# Fitting a nanobody to a sulfur carrier protein

A valine sits on a helix of the target, amid leucines and prolines, in a nonpolar patch bordered by positive charges. The target is the molybdopterin synthase sulfur carrier subunit from an unclassified Chloroflexota bacterium, and the binder is a nanobody.

Target sequence: MARVRLPTVLRPLAGGATTIPIQASRLDALPAELRARQPKLAERVLAGDSFSEFVSVFVDGEDVRHLGSEVTLGDATEVTLLPAISGG

Starting nanobody: EVQLVESGGGVVQPGGSLRLSCAASGFTISDYPMYWYRQAAGIERELIAAIHSILGTLYVDSVKGRFTISRDNSENTMYLQMNSLRAEDTGLYYCATEKNLDYITDDFYWGQGTLVTVSS

Backbone model:
């Protein structure tokens, strides 16, 4: 199973977990899984059916804006959610 | 140099309240996520609350509804209002912030901690 790695600021929304396992095999299925299994986290990181514009998504360290829409998630894949930082 | 100094700890009865302060210097607190951690004897530090300019305030379930994190940017100071205190809230309370805003590295500046004891 792939996993989502949470930065410190998001961990309270997932019971303090540093990583959460995910069953989705494609990135575009991840938002629906988060709404079903991690509703507190989903409420803060999603906007509708996609990730919020204020949250960057990385797959194995690569910003998904530089990847195609057909991103697959394997057993060793790590997805990182990084909320935007205001100020300098 | 970055410094974080906690204050406001003390001894309080169950059901009581305390307000902790974290005075920051060497950086502007509004530019960084800020955290409260606590550490009971023999246990690792645990994150209990966070404040973030975009995400707002966030709490772990064990303190939600009882604790309130806030900050006063003009004083460069973060606070933790702790209400309805319980014996399990006893511990050393730390404020913290990220050394690097990449969120990948768990490398923090820490204060020295302030002790909270909830006992009858």

All structures and binding outcomes here are computer predictions, not measurements. Numbering runs sequentially along each chain rather than by an antibody scheme. Residues belong to the binder unless marked as the target's, and CDR1, CDR2 and CDR3 are its binding loops.

## I54G/L101S

Problem: Ile54 in CDR2 rests against target Phe54 and Ala84, and Leu101 in CDR3 against target Ile85. What happens when both shrink?

Solution: Predicted affinity increases, and both replacements are kept. Gly54 only grazes target Phe54 and Ser101 has no lasting contact, but Ala50, His52 and Leu58 now meet target Val9, Pro83 and Leu10, respectively. CDR2 may settle better, though neither replacement can take the credit alone.

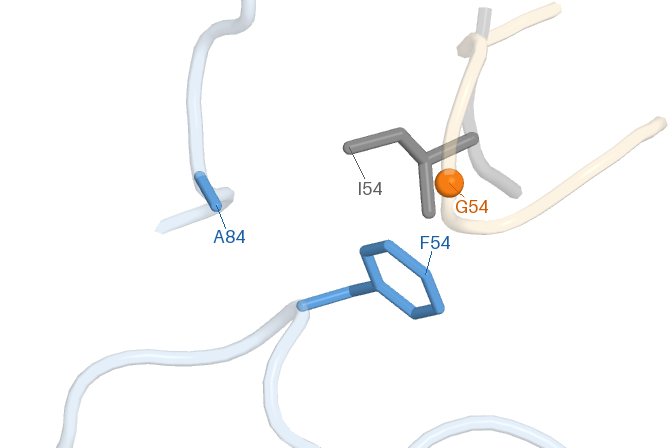
I54G beside target Phe54 and Ala84, with the old side chain gray, the new residue orange and the target blue. These views use one predicted model apiece and draw its polar contacts as dashes; the text counts only contacts that most of the models share.

## S101I

Problem: Ser101 has no regular partner on the target. What does a branched, nonpolar isoleucine do here?

Solution: It is expected to enhance affinity, and this candidate becomes the best design so far. Ile101 lies against target Leu82, Pro83 and Ile85, probably burying hydrophobic surface that serine leaves exposed.

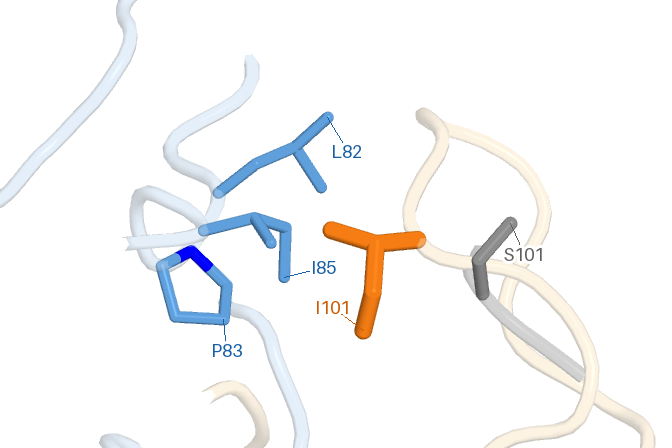
S101I with target Leu82, Pro83 and Ile85.

## H52Y

Problem: His52 in CDR2 touches target Pro83 and hydrogen-bonds to the backbone of target Ala84. How does tyrosine compare?

Solution: Predicted affinity decreases, so histidine stays. Tyrosine keeps both interactions, leaving no local explanation. Its larger ring may shift the neighbors, since Tyr32 loses target Ile85 and Leu58 loses target Arg44.

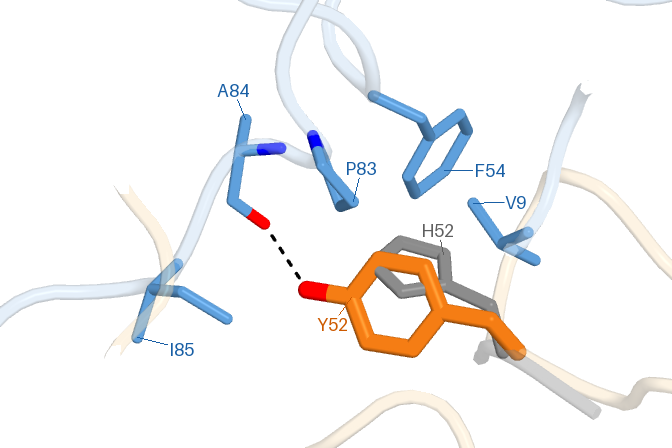
H52Y near target Pro83, Ala84 and Ile85.

## P33Y

Problem: Pro33 in CDR1 sits against target Pro83. What follows from putting an aromatic ring there?

Solution: The replacement is predicted to diminish binding greatly and is dropped. No reliable bound arrangement emerges. Tyrosine may be too bulky, or the loop may need proline's rigidity.

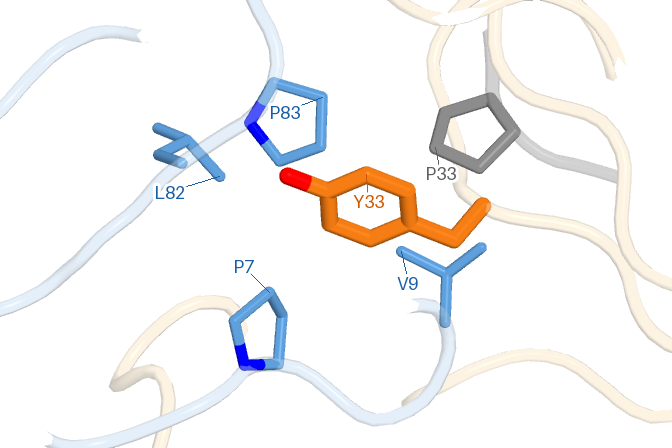
P33Y among target Pro7, Val9, Leu82 and Pro83.

## I101G

Problem: Ile101 covers target Leu82, Pro83 and Ile85. What if its side chain is removed?

Solution: This is expected to reduce affinity, and isoleucine remains. Glycine merely brushes target Ile85. Tyr103 picks up target Pro83 and Ile85, apparently without making up for the lost packing.

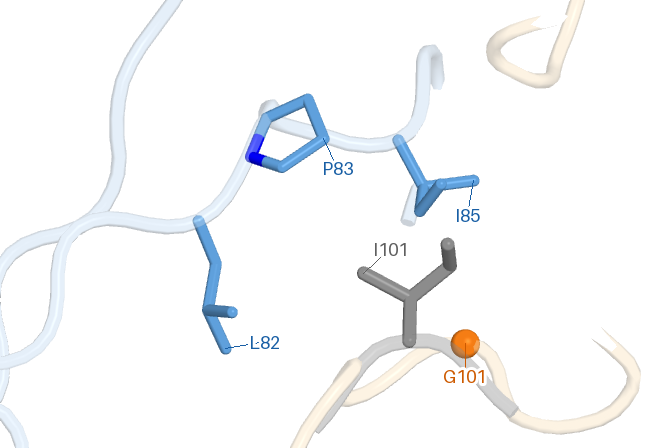
I101G facing target Leu82, Pro83 and Ile85.

## D31L/H52F

Problem: Asp31 in CDR1 touches target Ser86 and Gly87, while His52 engages target Pro83 and Ala84. How do nonpolar side chains fare at both positions?

Solution: Predicted affinity decreases sharply, and neither is kept. The complex is too uncertain to read. Phenylalanine cannot make histidine's side-chain hydrogen bond, but this candidate does not separate the two replacements.

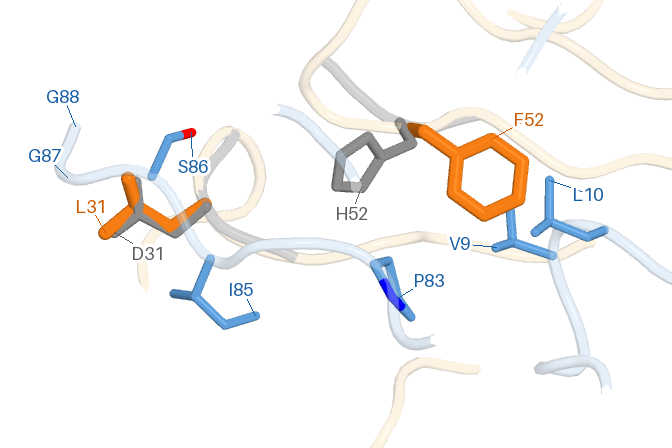
D31L/H52F overlaid on the earlier pose, near target Pro83, Ser86 and Gly87.

## E98T/T105I

Problem: In CDR3, Glu98 grazes target Thr8 and Thr105 has no consistent contact. What comes of removing a charge and adding a hydrophobic group?

Solution: The pair is expected to reduce affinity substantially and is discarded. No dependable complex results, and the sparse original contacts do not explain why. One or both residues may support the loop's shape.

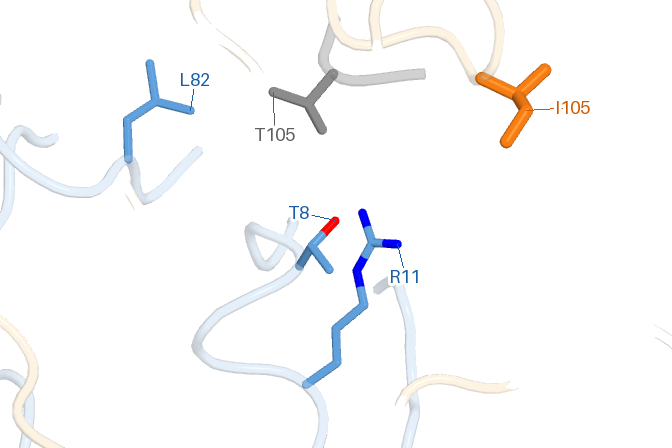
T105I superimposed on the earlier pose, with target Thr8, Arg11 and Leu82.

## Y35R/D106S

Problem: Tyr35 in CDR1 lies against target Thr8 and Val9, hydrogen-bonding to the latter's backbone. Asp106 in CDR3 forms a salt bridge with target Arg5. What do arginine and serine bring?

Solution: They are predicted to diminish binding severely and are set aside. The binder's placement becomes uncertain. Both make it more positive, which plausibly suits this arginine-bordered site poorly, and Tyr35's ring is lost too.

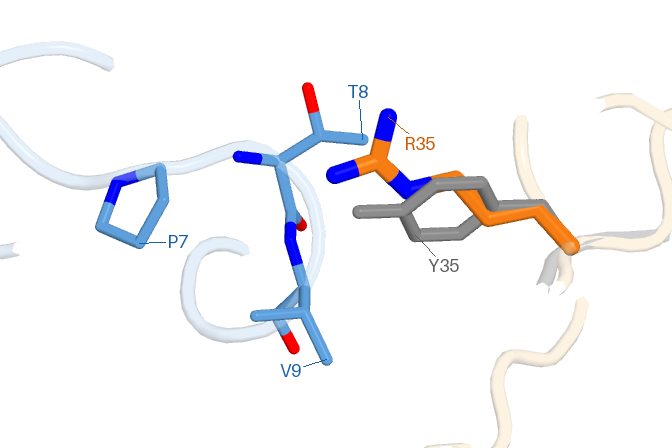
Y35R overlaid on the earlier pose, beside target Pro7, Thr8 and Val9.

## L58P/D106F

Problem: Leu58 in CDR2 contacts target Pro12, Leu13 and Arg44, and Asp106 pairs with target Arg5. How do proline and phenylalanine compare?

Solution: Predicted affinity decreases steeply, so both originals stay. With no trustworthy structure, the cause is conjecture: proline may distort the backbone, and phenylalanine cannot form a salt bridge.

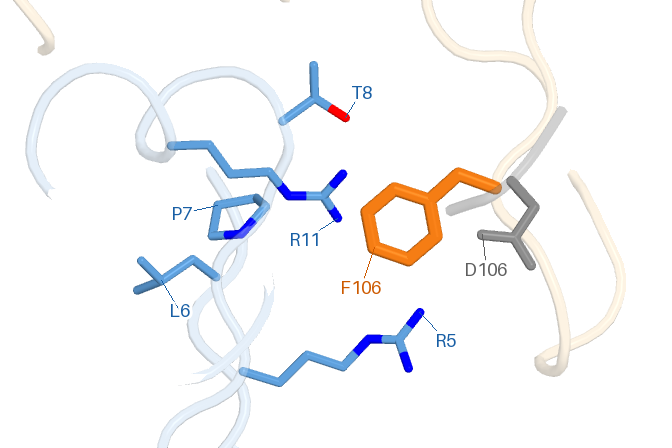
D106F placed on the earlier pose, near target Arg5 and Arg11.

## H52F

Problem: His52 meets target Pro83 and the backbone of target Ala84. What does phenylalanine do when Asp31 is left alone?

Solution: Even alone, it is expected to reduce affinity greatly, and it is not kept. No convincing complex forms. Tyrosine retains the hydrogen bond and costs less, which suggests that this position needs a polar group on its ring.

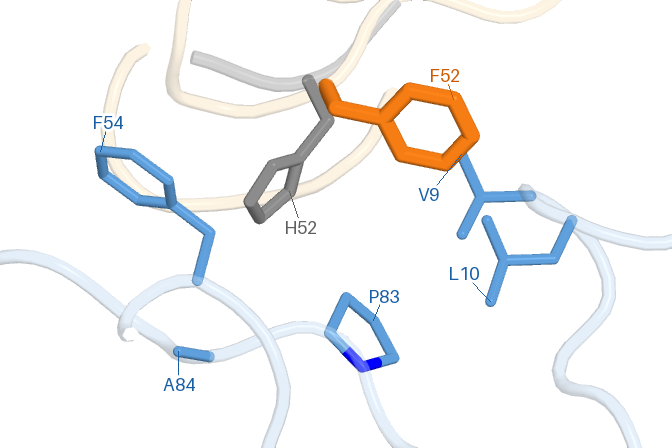
H52F overlaid on the earlier pose, with target Val9, Pro83 and Ala84.

## G56Q

Problem: Gly56 in CDR2 only skims target Arg44. What happens when it gains a long polar side chain?

Solution: Predicted affinity decreases markedly, and glycine stays. The candidate has no well-defined placement. Glycine may allow a turn that presents the neighboring backbone to target Arg44.

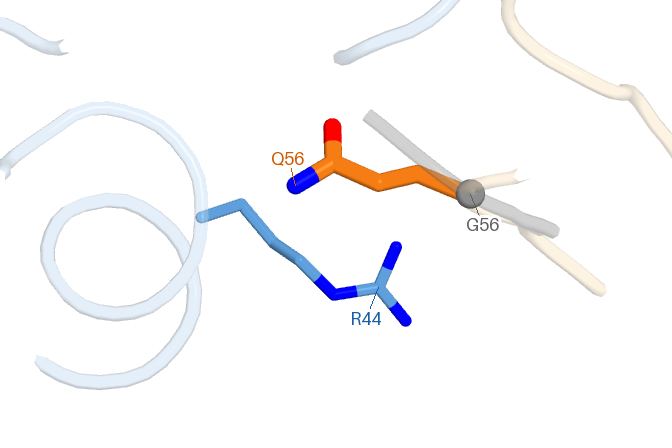
G56Q superimposed on the earlier pose, beside target Arg44.

## A50K

Problem: Ala50 in CDR2 touches target Val9. How does lysine fare in its place?

Solution: Lysine is predicted to diminish binding drastically and is rejected. Its contacts cannot be read with confidence, but a long, charged side chain probably fits badly against the nonpolar valine.

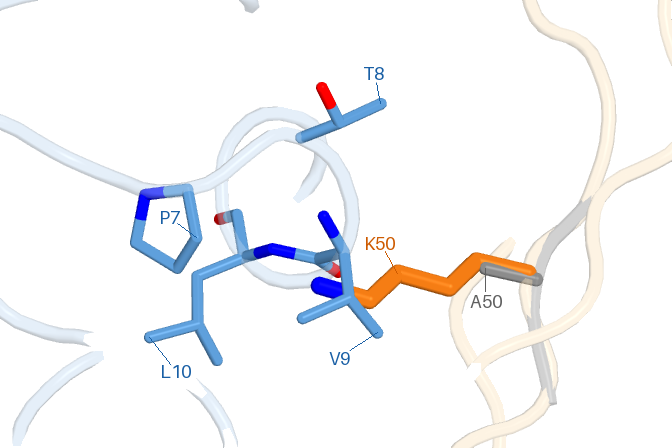
A50K placed on the earlier pose, near target Thr8, Val9 and Leu10.

## Y59I

Problem: Tyr59 in CDR2 makes only glancing contact with target Pro12. Does isoleucine change anything?

Solution: Predicted affinity decreases, so tyrosine is retained. Isoleucine's contact is just as faint, but Leu55 loses target Val9 and Leu58 loses target Arg44. Tyr59 may brace those neighbors.

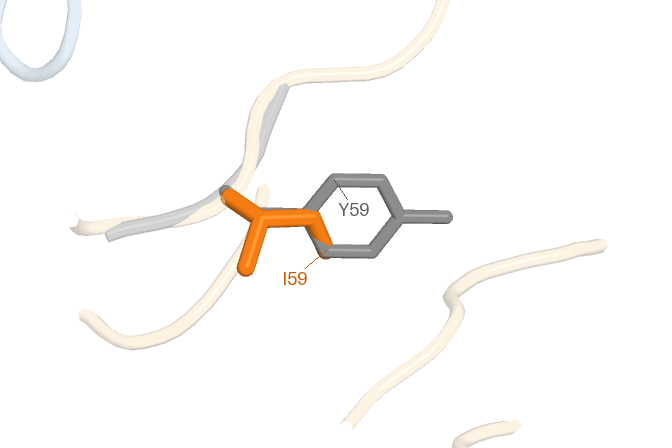
Y59I, with no target residue close enough to draw.

## G54V

Problem: Gly54 lightly brushes target Phe54. What does valine do beside that ring?

Solution: It is expected to reduce affinity, and glycine remains. Valine does pack against target Phe54, but Ala50 loses target Val9 and Pro33 loses target Pro83. Several contacts of the Ile54-bearing starting design return, suggesting that a branched side chain here seats the binder less favorably.

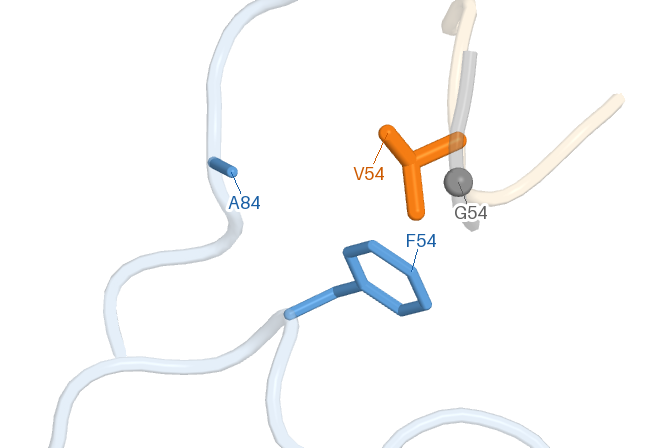
G54V with target Phe54 and Ala84.

## I101V

Problem: Ile101 spans target Leu82, Pro83 and Ile85. Does being one carbon shorter matter?

Solution: Valine is predicted to diminish binding and is not carried forward. It holds no persistent target contact. Alongside serine and glycine, this suggests that reach matters here.

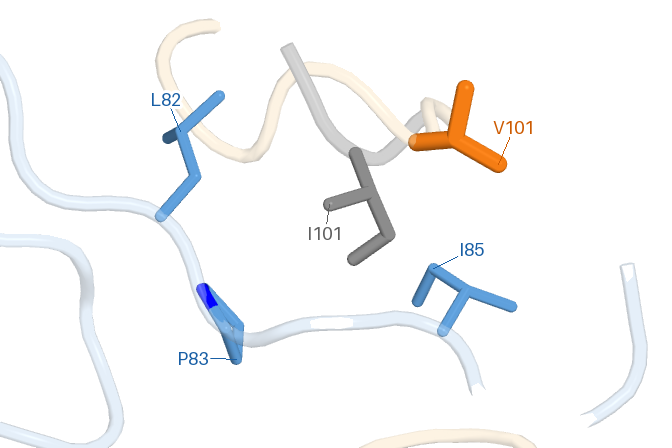
I101V near target Leu82, Pro83 and Ile85.

## Y35H/L55V

Problem: Tyr35 engages target Thr8 and Val9. Leu55 in CDR2 touches target Val9 and Leu10, and its backbone hydrogen-bonds to target Arg44. What if both become smaller?

Solution: Predicted affinity decreases greatly, and the pair is dropped. No credible arrangement emerges. Both replacements may loosen the fit around target Val9, but their separate effects are unknown.

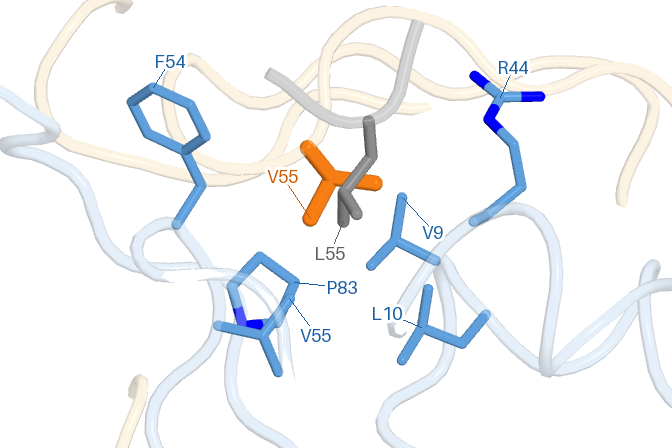
L55V among target Val9, Leu10, Arg44 and Pro83.

## Y32R

Problem: Tyr32 in CDR1 rests on target Ile85. What happens with a charged arginine instead?

Solution: Arginine is predicted to boost binding greatly, making this the best design so far. Arg32 itself has no stable target contact. Ile104 in CDR3 gains target Arg5, Leu6 and Pro7, while Ile101 loses target Pro83. The benefit seems indirect, perhaps arising from a repositioned CDR3.

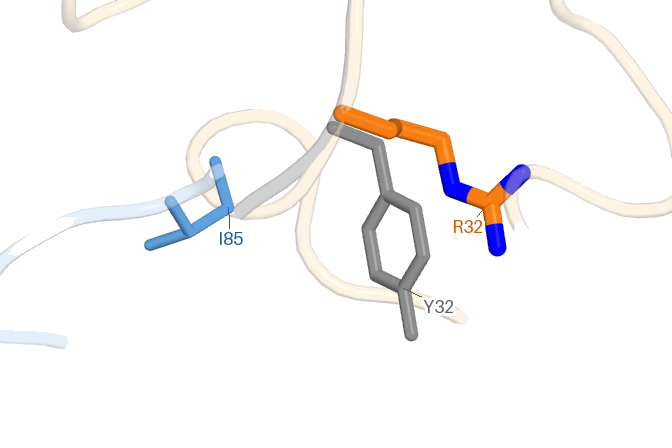
Y32R beside target Ile85.

## I101K/I104F

Problem: Ile101 now only grazes target Leu82, while Ile104 lies against target Arg5, Leu6, Pro7 and Thr80. How do lysine and phenylalanine fare?

Solution: Together they are expected to reduce affinity, so both isoleucines stay. Phe104 keeps those partners, adding target Leu82 and a backbone hydrogen bond to target Arg11. Lys101 finds no steady partner, and Pro33 and Leu55 lose target Pro83. These losses may outweigh the gains, though neither replacement is isolated.

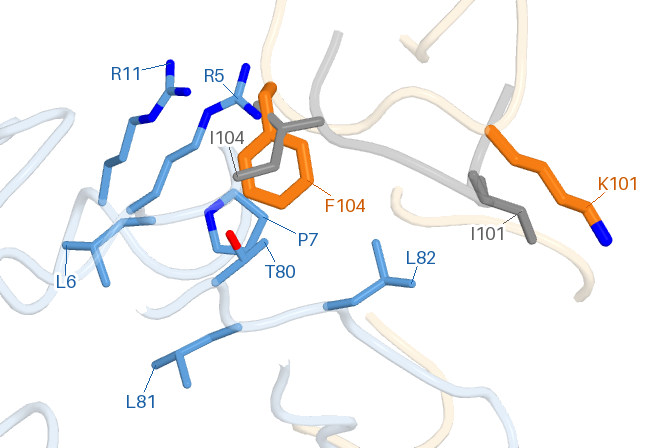
I101K/I104F with target Arg5, Leu6, Pro7, Arg11, Thr80 and Leu82.

## L58Q

Problem: Leu58 now touches target Val9 and Leu13. What does a polar side chain of similar size do?

Solution: Predicted affinity decreases sharply, and leucine stays. The bound structure is uncertain, but an amide is probably a poor match for these nonpolar helix residues.

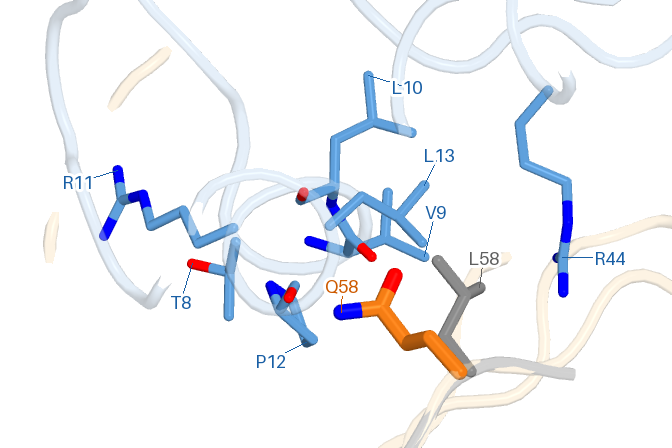
L58Q overlaid on the earlier pose, near target Val9, Pro12 and Leu13.

## What this target wants

The best design overall carries Y32R/I54G/L101I, with position 101 reached by way of serine. Its predicted affinity is far above the starting design's, and its interface is modelled with confidence.

Final sequence: EVQLVESGGGVVQPGGSLRLSCAASGFTISDRPMYWYRQAAGIERELIAAIHSGLGTLYVDSVKGRFTISRDNSENTMYLQMNSLRAEDTGLYYCATEKNIDYITDDFYWGQGTLVTVSS

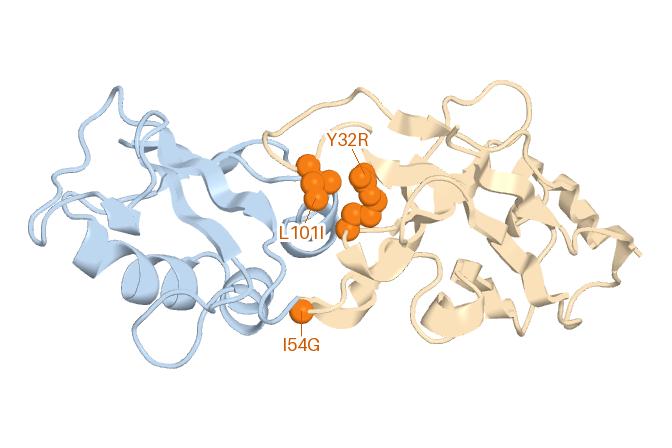
The final complex, with the target pale blue, the binder pale orange and side chains that differ from the start as orange spheres.

The predictions favor a close, largely nonpolar fit around target Val9, supplied by Pro33, Tyr35, Leu55 and Leu58. Beside target Pro83, position 52 does best with histidine's compact polar ring. In CDR3, hydrophobic Ile104 covers target Arg5, Leu6, Pro7 and Thr80, while Phe108 meets target Thr8. Polar links complete the interface: Tyr35 bonds to the backbone of target Val9, the backbones of Leu55 and Thr57 bond to target Arg44, and acidic Asp106 pairs with target Arg11.

They also favor arginine at 32, glycine at 54 and 56, tyrosine at 59 and isoleucine at 101, although these end up with little direct contact. They disfavor a bulky ring at 33, a long charged side chain at 50, a purely nonpolar ring at 52 and a polar amide at 58. Added local packing is worth keeping only when the predicted fit of the whole interface improves with it.